Mutating a nanobody against a DUF2258 protein

The target is a DUF2258 domain-containing protein from the TACK group.

Target sequence: MPKEDETRDLERAEEYEQTIARATAIGKNKMELSTGLIIAARYADKLRRVALVAFSKMVPKDIIIRDISELNKQLYDVIVNQMKIDKLDVIRILVDAEYDEQNQKLVFSNVRIIRYLTEEQCSKKYEEVNKQLEEYKKKYEELSRQVEEFKEKIRQVEEALKALT

Starting nanobody and first reference, numbered sequentially along the chain: QVQLQESGGGLVQAGGSLRLSCAASGSTDGIDAMGWYRQAPGKQRELVAVIELLNKNYADSVKGRFTISRDNAKNTVYLQMDSLRPEDTAVYYCNAEQEDFIRRSYWGQGTQVTVSS

A model of the two together, with the target as the first chain:
């Protein structure tokens, strides 16, 4: 039916847009910048190009370059020292950018860094989680057994007390 | 497993300043958010400030007075507390959120902050 085809096409278009770099208006003088899927080593050049495309008509280029450069330095620290992302890892960075005309600067907020795993990496993490689940199951079964043993001892004491009367 | 150690609490006069520190140790890979909560006697624990990647969020009651920051190389989060008020008196707890396929939450034991008038 035509309606189902439109829905499927819209979903596929949205998936494609997530994989490419884009800038999306989200308010007055405010844009959501996305690198799309990139090799982590390439993030700074990509984000600068997206910012220039997004803001060149409303913000002087030297302000865009200055402020994205500072953001990129802060992102480097997060990517390398906090998240420990390898230079060949696949990531996507999203950030909101707003031009503050009074202070003549871009203000950044809502930073997101999404890391993508290979099937092998996913399988290894899945195995680790399953191993942890089995350990918790064993602990739960042990505790349940101990509780049942305690309940039985209480029942035996109750029976012994009744026998004294 | 992640252990959190708070420091920097104490007694201070109203209008004064304190700087809280919280160091994360152990298996710290994947910690993407760290923050501070506080609990005054007889009240529920409330968010004070959180830093996630480069994003900072503050409770309305502390905006403009408190500043959160993070040293990623040391896995340490700081809370600079200025213009302190008696209402800021509470036990301050460090929180860390770790994303490693599943999300885990860790808490410190707390540090007391007392603001006298």
């Amino acid at each position: 039916m035509p309606k189902e085809d439109e829905t499927r096409d819209l979903e596929r278009a949205e998936e494609y847009e997530q994989t490419i770099a884009r800038a999306t208006a989200i308010g007055k003088n405010k844009m959501e910048l996305s690198t799309g899927l990139i090799i982590a080593a390439r993030y700074a050049d990509k984000l600068r190009r997206v910012a220039l495309v997004a803001f060149s008509k409303m913000v002087p280029k030297d302000i865009i370059i200055r402020d994205i450069s500072e953001l990129n330095k802060q992102l480097y620290d997060v990517i390398v020292n906090q998240m420990k992302i390898d230079k060949l890892d696949v990531i996507r960075i999203l950030v909101d950018a707003e031009y503050d005309e009074q202070n003549q600067k871009l203000v950044f907020s809502n930073v997101r860094i999404i890391r993508y795993l290979t099937e092998e990496q996913c399988s290894k993490k899945y195995e680790e989680v399953n191993k942890q689940l089995e350990e918790y199951k064993k602990k739960y079964e042990e505790l349940s057994r101990q509780v049942e043993e305690f309940k039985e001892k209480i029942r035996q004491v109750e029976e012994a007390l009744k026998a004294l009367t | 497993q992640v252990q959190l150690q708070e420091s920097g609490g104490g007694l201070v006069q109203a209008g004064g300043s304190l700087r809280l520190s919280c160091a994360a140790s152990g298996s710290t890979d994947g910690i993407d958010a760290m923050g501070w909560y506080r609990q005054a006697p007889g009240k529920q624990r409330e968010l004070v400030a959180v830093i996630e990647l480069l994003n900072k969020n503050y409770a309305d009651s502390v905006k403009g007075r408190f500043t959160i920051s993070r040293d990623n190389a040391k896995n340490t989060v700081y809370l600079q507390m200025d213009s302190l008020r008696p209402e800021d008196t509470a036990v301050y707890y460090c929180n860390a959120e770790q994303e490693d396929f599943i999300r885990r939450s860790y808490w410190g034991q707390g540090t007391q902050v007392t603001v006298s008038s």

All structures here are computer models, and the effects on binding are predicted from them rather than measured.

What does p.Asn55Val do in the binder's CDR2? The mutant ranks far worse. Asn55 lies against target Asn110 and Val111 and hydrogen-bonds to their backbone. A valine side chain cannot make such bonds, which may be why the mutant has no reliable modelled placement.

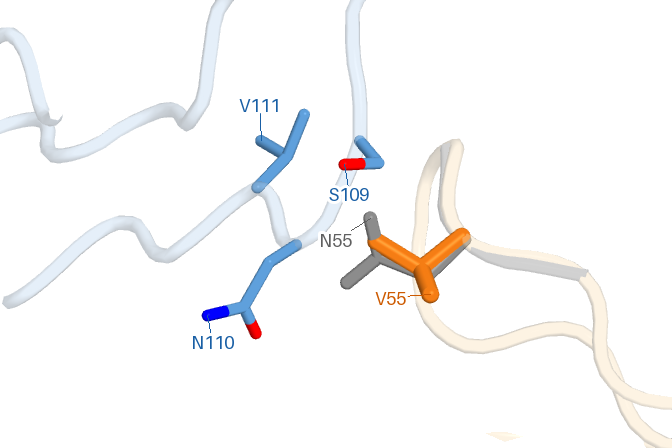
p.Asn55Val on the reference pose, with the old side chain gray, the new one orange, and target Ser109, Asn110 and Val111 blue. These views use one predicted model apiece and draw its polar contacts as dashes; the description keeps to bonds found in a majority of the models.

How does the longer, more flexible p.Asn55Met fare? It also ranks far worse, and its placement is uncertain. Flexibility apparently cannot replace the amide that pairs with the target backbone.

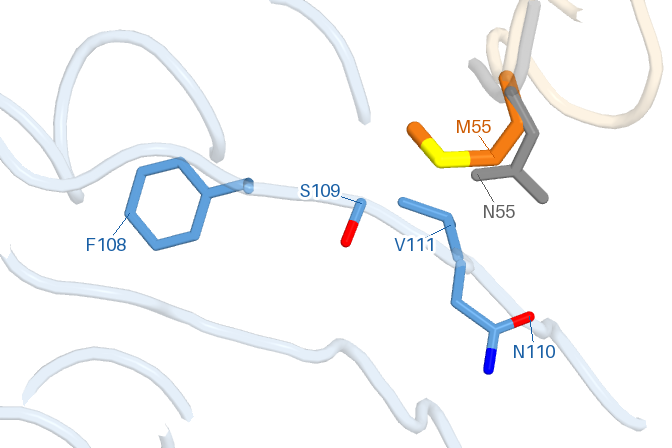
p.Asn55Met overlaid on the reference pose, near target Phe108 through Val111.

What follows from p.Phe101Leu in the binder's CDR3? The ranking is about unchanged, so Phe101 stays. Its ring rests on Lys125, Tyr126 and Val129 of a target helix. Leucine loses Tyr126 but keeps the others, suggesting that a smaller hydrophobic group can serve.

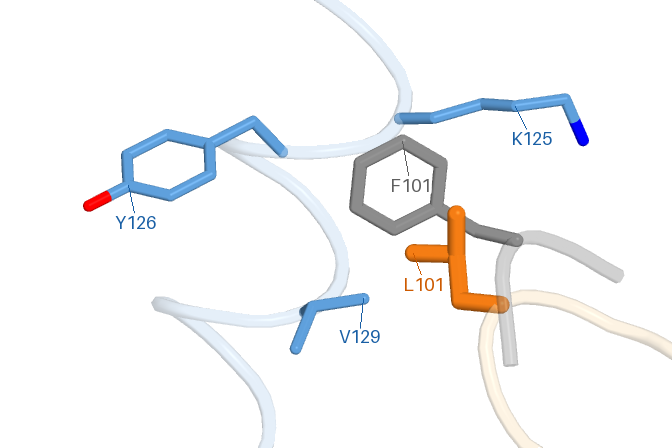
p.Phe101Leu beside target Lys125, Tyr126 and Val129.

And the polar p.Phe101Gln? This one ranks worse. Its contacts cannot be assigned with confidence, but glutamine probably covers the helix's nonpolar surface less well than phenylalanine or leucine.

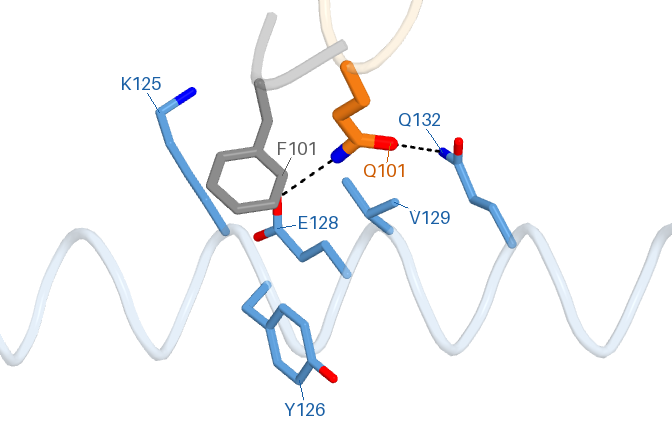
p.Phe101Gln near target Lys125, Tyr126, Glu128 and Val129.

What is the effect of p.Asp32Gln in the binder's CDR1? It ranks better and becomes the reference. Asp32 only grazes target Gln82, whereas Gln32 forms a backbone-mediated hydrogen bond with it. A neutral residue may let the loop settle more closely against the end of this target helix.

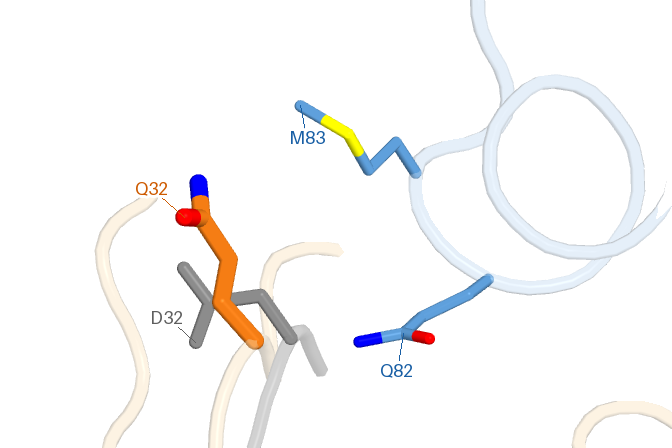
p.Asp32Gln beside target Gln82 and Met83.

What happens when p.Asp29Arg reverses a charge in CDR1? The mutant ranks better, and Arg29 is carried forward. Asp29 forms a salt bridge with target Lys84. Arginine instead lies against that lysine, hydrogen-bonds to its backbone and forms salt bridges with target Asp86 and Asp89, which seems to outweigh its closeness to the target's positive Arg115 and Lys125. Elsewhere, binder Leu53 gains packing with target Val111, binder Arg70 a hydrogen bond to target Gln82, and binder Asp100 a salt bridge to target Arg115.

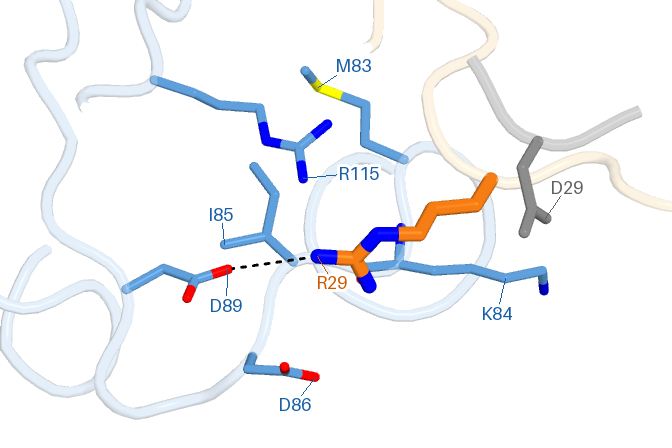
p.Asp29Arg among target Lys84, Asp86, Asp89 and Arg115.

How does p.Leu54Gln in CDR2 compare? It ranks far worse than the reference. Leu54 nestles among target Gln74, Leu75, Val78 and Val111, a largely hydrophobic patch. Burying a polar amide there is probably costly, though the mutant yields no dependable pose to inspect.

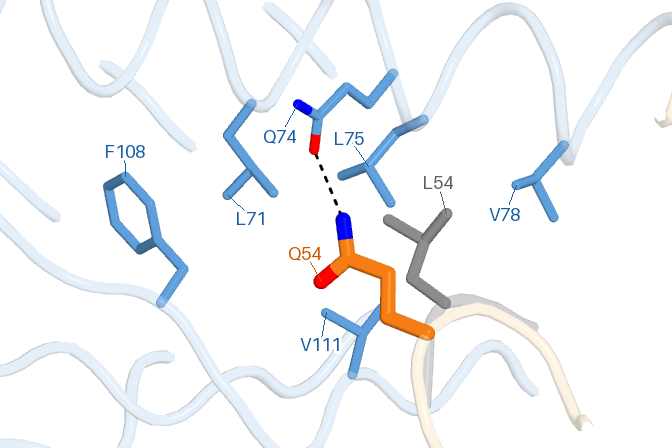
p.Leu54Gln among target Gln74, Leu75, Val78 and Val111.

What does p.Ala33Val change in CDR1? The design ranks worse. Ala33 only brushes target Gln82, and valine makes no lasting contact. However, binder Ile31 and Arg70 lose their hydrogen bonds with target Gln82, and binder Asp100 its salt bridge with target Arg115. The extra bulk may shift the neighbouring loops.

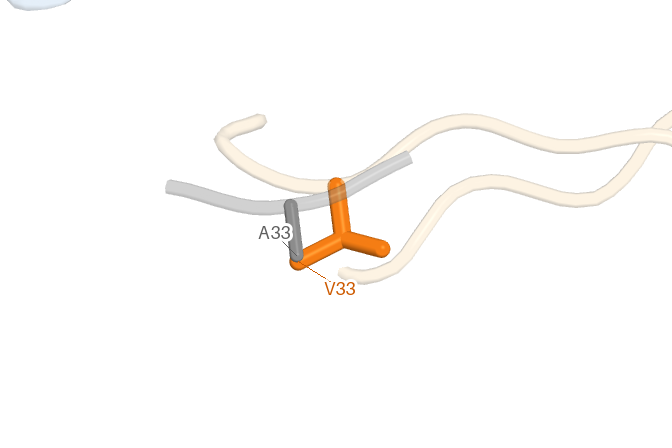
p.Ala33Val, with no target residue near enough to draw.

Where does p.Ile102Leu, a swap of isomers in CDR3, leave the design? It ranks worse. Ile102 sits against target Val129, which leucine scarcely reaches. Binder Arg70, Asp100 and Phe101 also lose interactions with target Gln82, Arg115 and Lys125, respectively, so the side chain's branching appears to matter beyond its own contact.

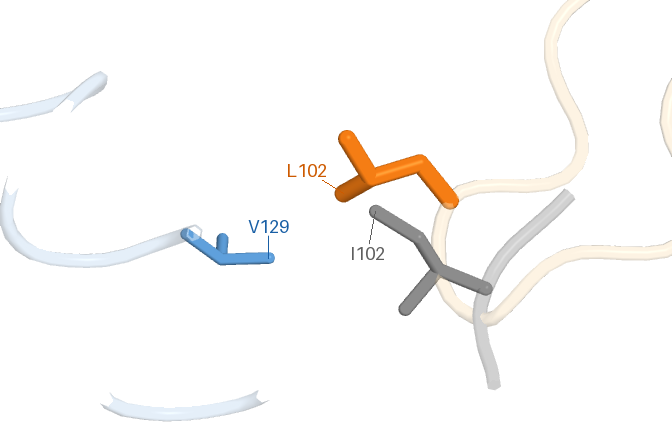
p.Ile102Leu beside target Val129.

What comes of adding a side chain to CDR1 with p.Gly30Leu? This mutant ranks better and takes over as the reference. Leu30 keeps glycine's backbone-to-backbone hydrogen bond with target Met83 and adds packing against target Arg115. Arginine's long carbon stem can suit a hydrophobic neighbour, and that gain plausibly outweighs the lost packing of binder Arg29 on target Lys84.

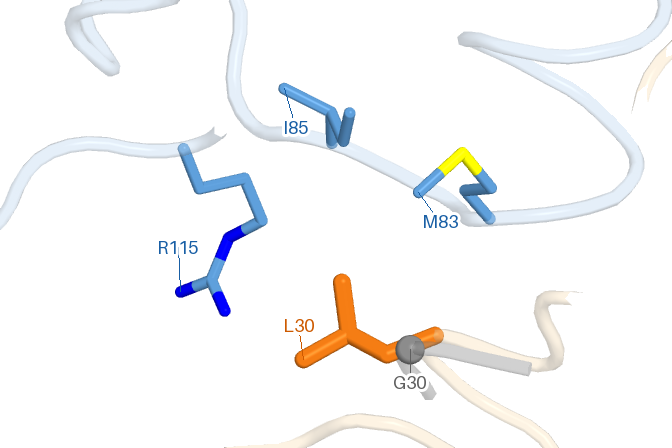
p.Gly30Leu near target Met83, Ile85 and Arg115.

What if p.Arg29Asp now restores the starting residue? The result ranks far worse. Aspartate regains the salt bridge with target Lys84 and lies against it, but gives up the bond to its backbone and the salt bridge to target Asp89. Both directions of this swap suggest that the target loop favors arginine's reach and positive charge.

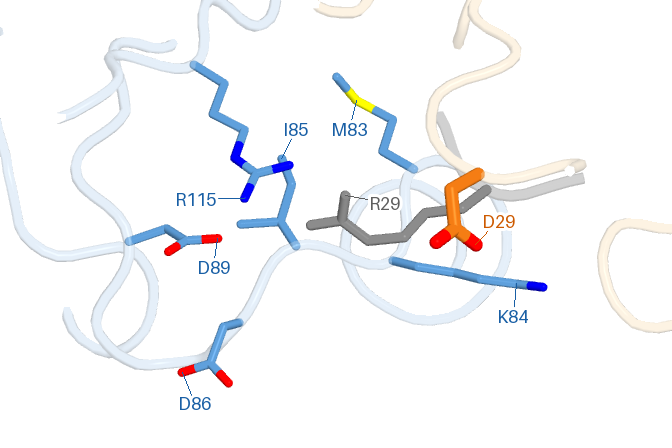
p.Arg29Asp among target Lys84, Asp86, Asp89 and Arg115.

How does p.Leu54Thr perform in CDR2? It ranks far worse, with no trustworthy placement. Threonine is shorter and more polar than leucine and probably cannot fill the patch around target Leu75 and Val78. Like glutamine, it points to a need for hydrophobic bulk here.

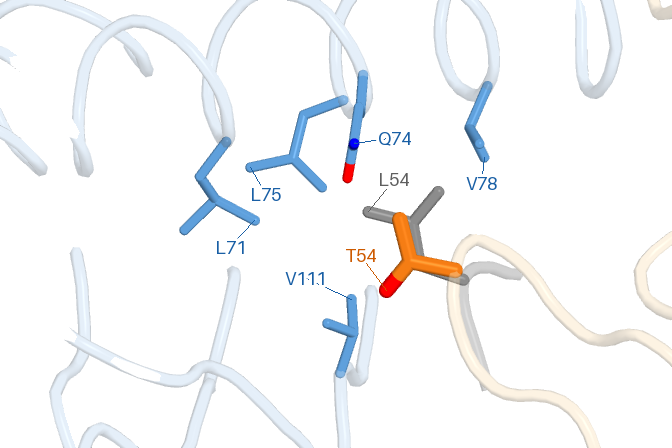
p.Leu54Thr overlaid on the reference pose, near target Gln74, Leu75, Val78 and Val111.

What about an aromatic ring in CDR2, through p.Asn55Tyr? The mutant ranks far worse, and how it would sit is unclear. Tyrosine can hydrogen-bond, but its hydroxyl lies at the far end of a bulky ring. Taken with valine and methionine, this suggests that the backbone of target Asn110 and Val111 suits a compact amide.

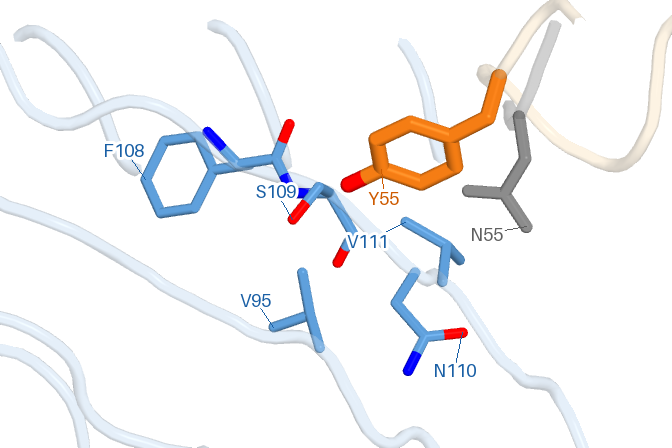
p.Asn55Tyr overlaid on the reference pose, near target Val95 and Phe108 through Val111.

How does the same loop respond to p.Leu53Phe? The design ranks better, and the mutation joins the reference. Phe53 gives up leucine's contact with target Val78 but retains target Met83, Val111, Arg112 and Ile113, while binder Gln32 gains packing on target Met83. The broad ring may cover this surface more snugly.

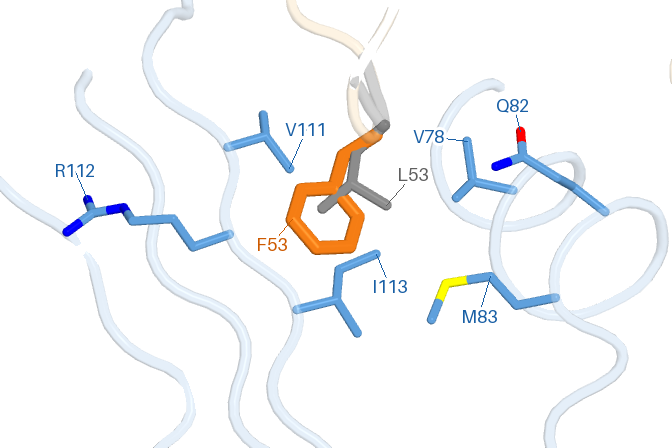
p.Leu53Phe among target Val78, Met83, Val111, Arg112 and Ile113.

What does trading that ring for a flexible chain with p.Phe53Met bring? It ranks worse. Methionine recovers target Val78 but loses target Val111, and binder Asn72 loses its hydrogen bond to target Gln82. With leucine also behind phenylalanine, a flat ring seems the better shape.

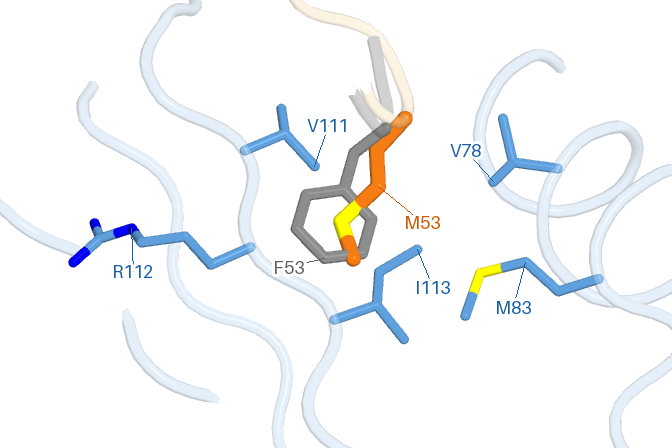
p.Phe53Met near target Val78, Met83, Val111 and Ile113.

And adding a hydroxyl with p.Phe53Tyr? The mutant ranks about level with the reference, which keeps Phe53. Tyrosine holds the same packing partners and adds a hydrogen bond to the backbone of target Ile113. That bond may only repay the cost of stripping water from the hydroxyl.

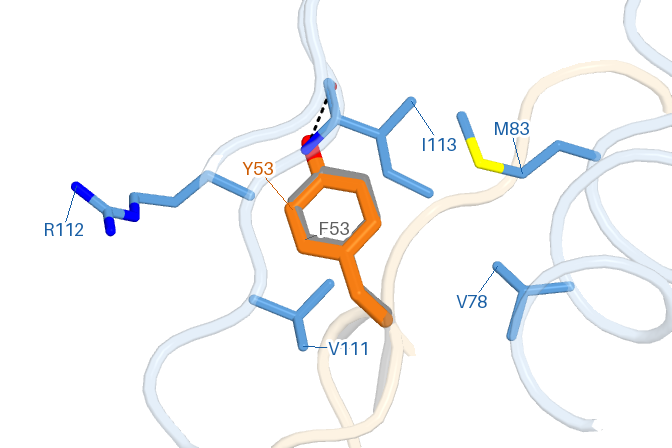
p.Phe53Tyr beside target Met83, Val111, Arg112 and Ile113.

What results from removing a CDR3 charge with p.Arg104Gln? The ranking hardly moves, and Arg104 remains. Glutamine loses arginine's hydrogen bond to target Gln132 and finds no stable partner, while binder Asp100 gains a backbone-mediated hydrogen bond with target Arg115. Either the lost bond matters little or the changes offset each other.

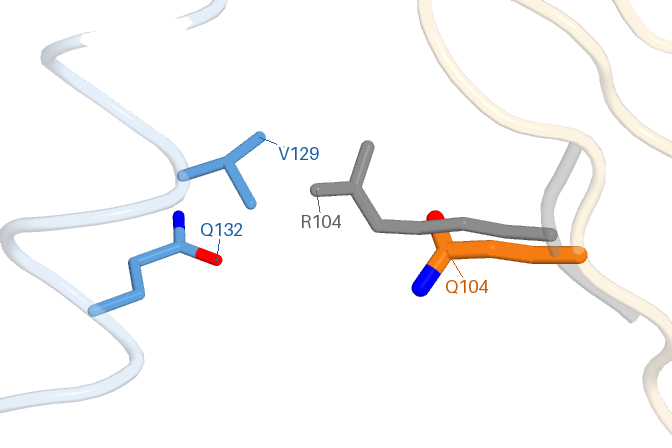
p.Arg104Gln near target Val129 and Gln132.

The best design carries p.Asp29Arg + p.Gly30Leu + p.Asp32Gln + p.Leu53Phe. It ranks far better than the starting nanobody, and its interface is predicted with confidence.

Final sequence: QVQLQESGGGLVQAGGSLRLSCAASGSTRLIQAMGWYRQAPGKQRELVAVIEFLNKNYADSVKGRFTISRDNAKNTVYLQMDSLRPEDTAVYYCNAEQEDFIRRSYWGQGTQVTVSS

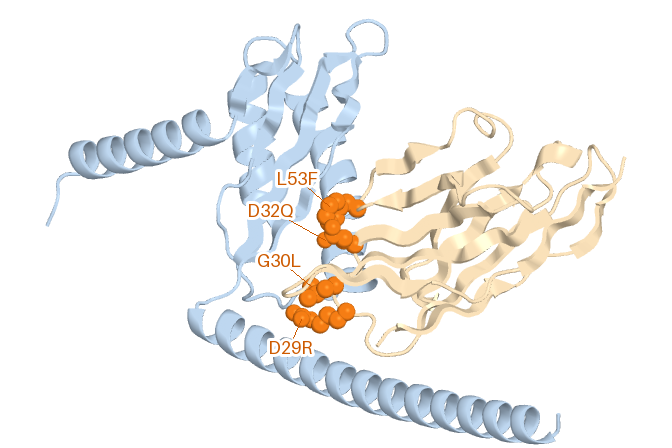
The final complex, with the target pale blue, the binder pale orange and side chains that differ from the start as orange spheres.

The predictions favor a binder anchored through CDR2. Position 53 does best with an aromatic ring over target Met83 and Val111 through Ile113. Position 54 calls for leucine against target Leu75 and Val78, and position 55 for asparagine bonded to the backbone of target Asn110 and Val111.

In CDR1, they favor arginine at 29 reaching target Asp89, leucine at 30 against target Arg115, glutamine at 32 beside target Met83, and a small alanine at 33. In CDR3, phenylalanine or leucine at 101 and isoleucine at 102 suit the target helix around Val129. Binder Asp100 pairs with target Arg115 and Lys125, and binder Ile31, Arg70 and Asn72 hydrogen-bond with target Gln82, although no mutant tests these directly.

The models argue against polar replacements at binder positions 54 and 101, hydrophobic or bulky ones at 55, aspartate at 29, valine at 33 and leucine at 102.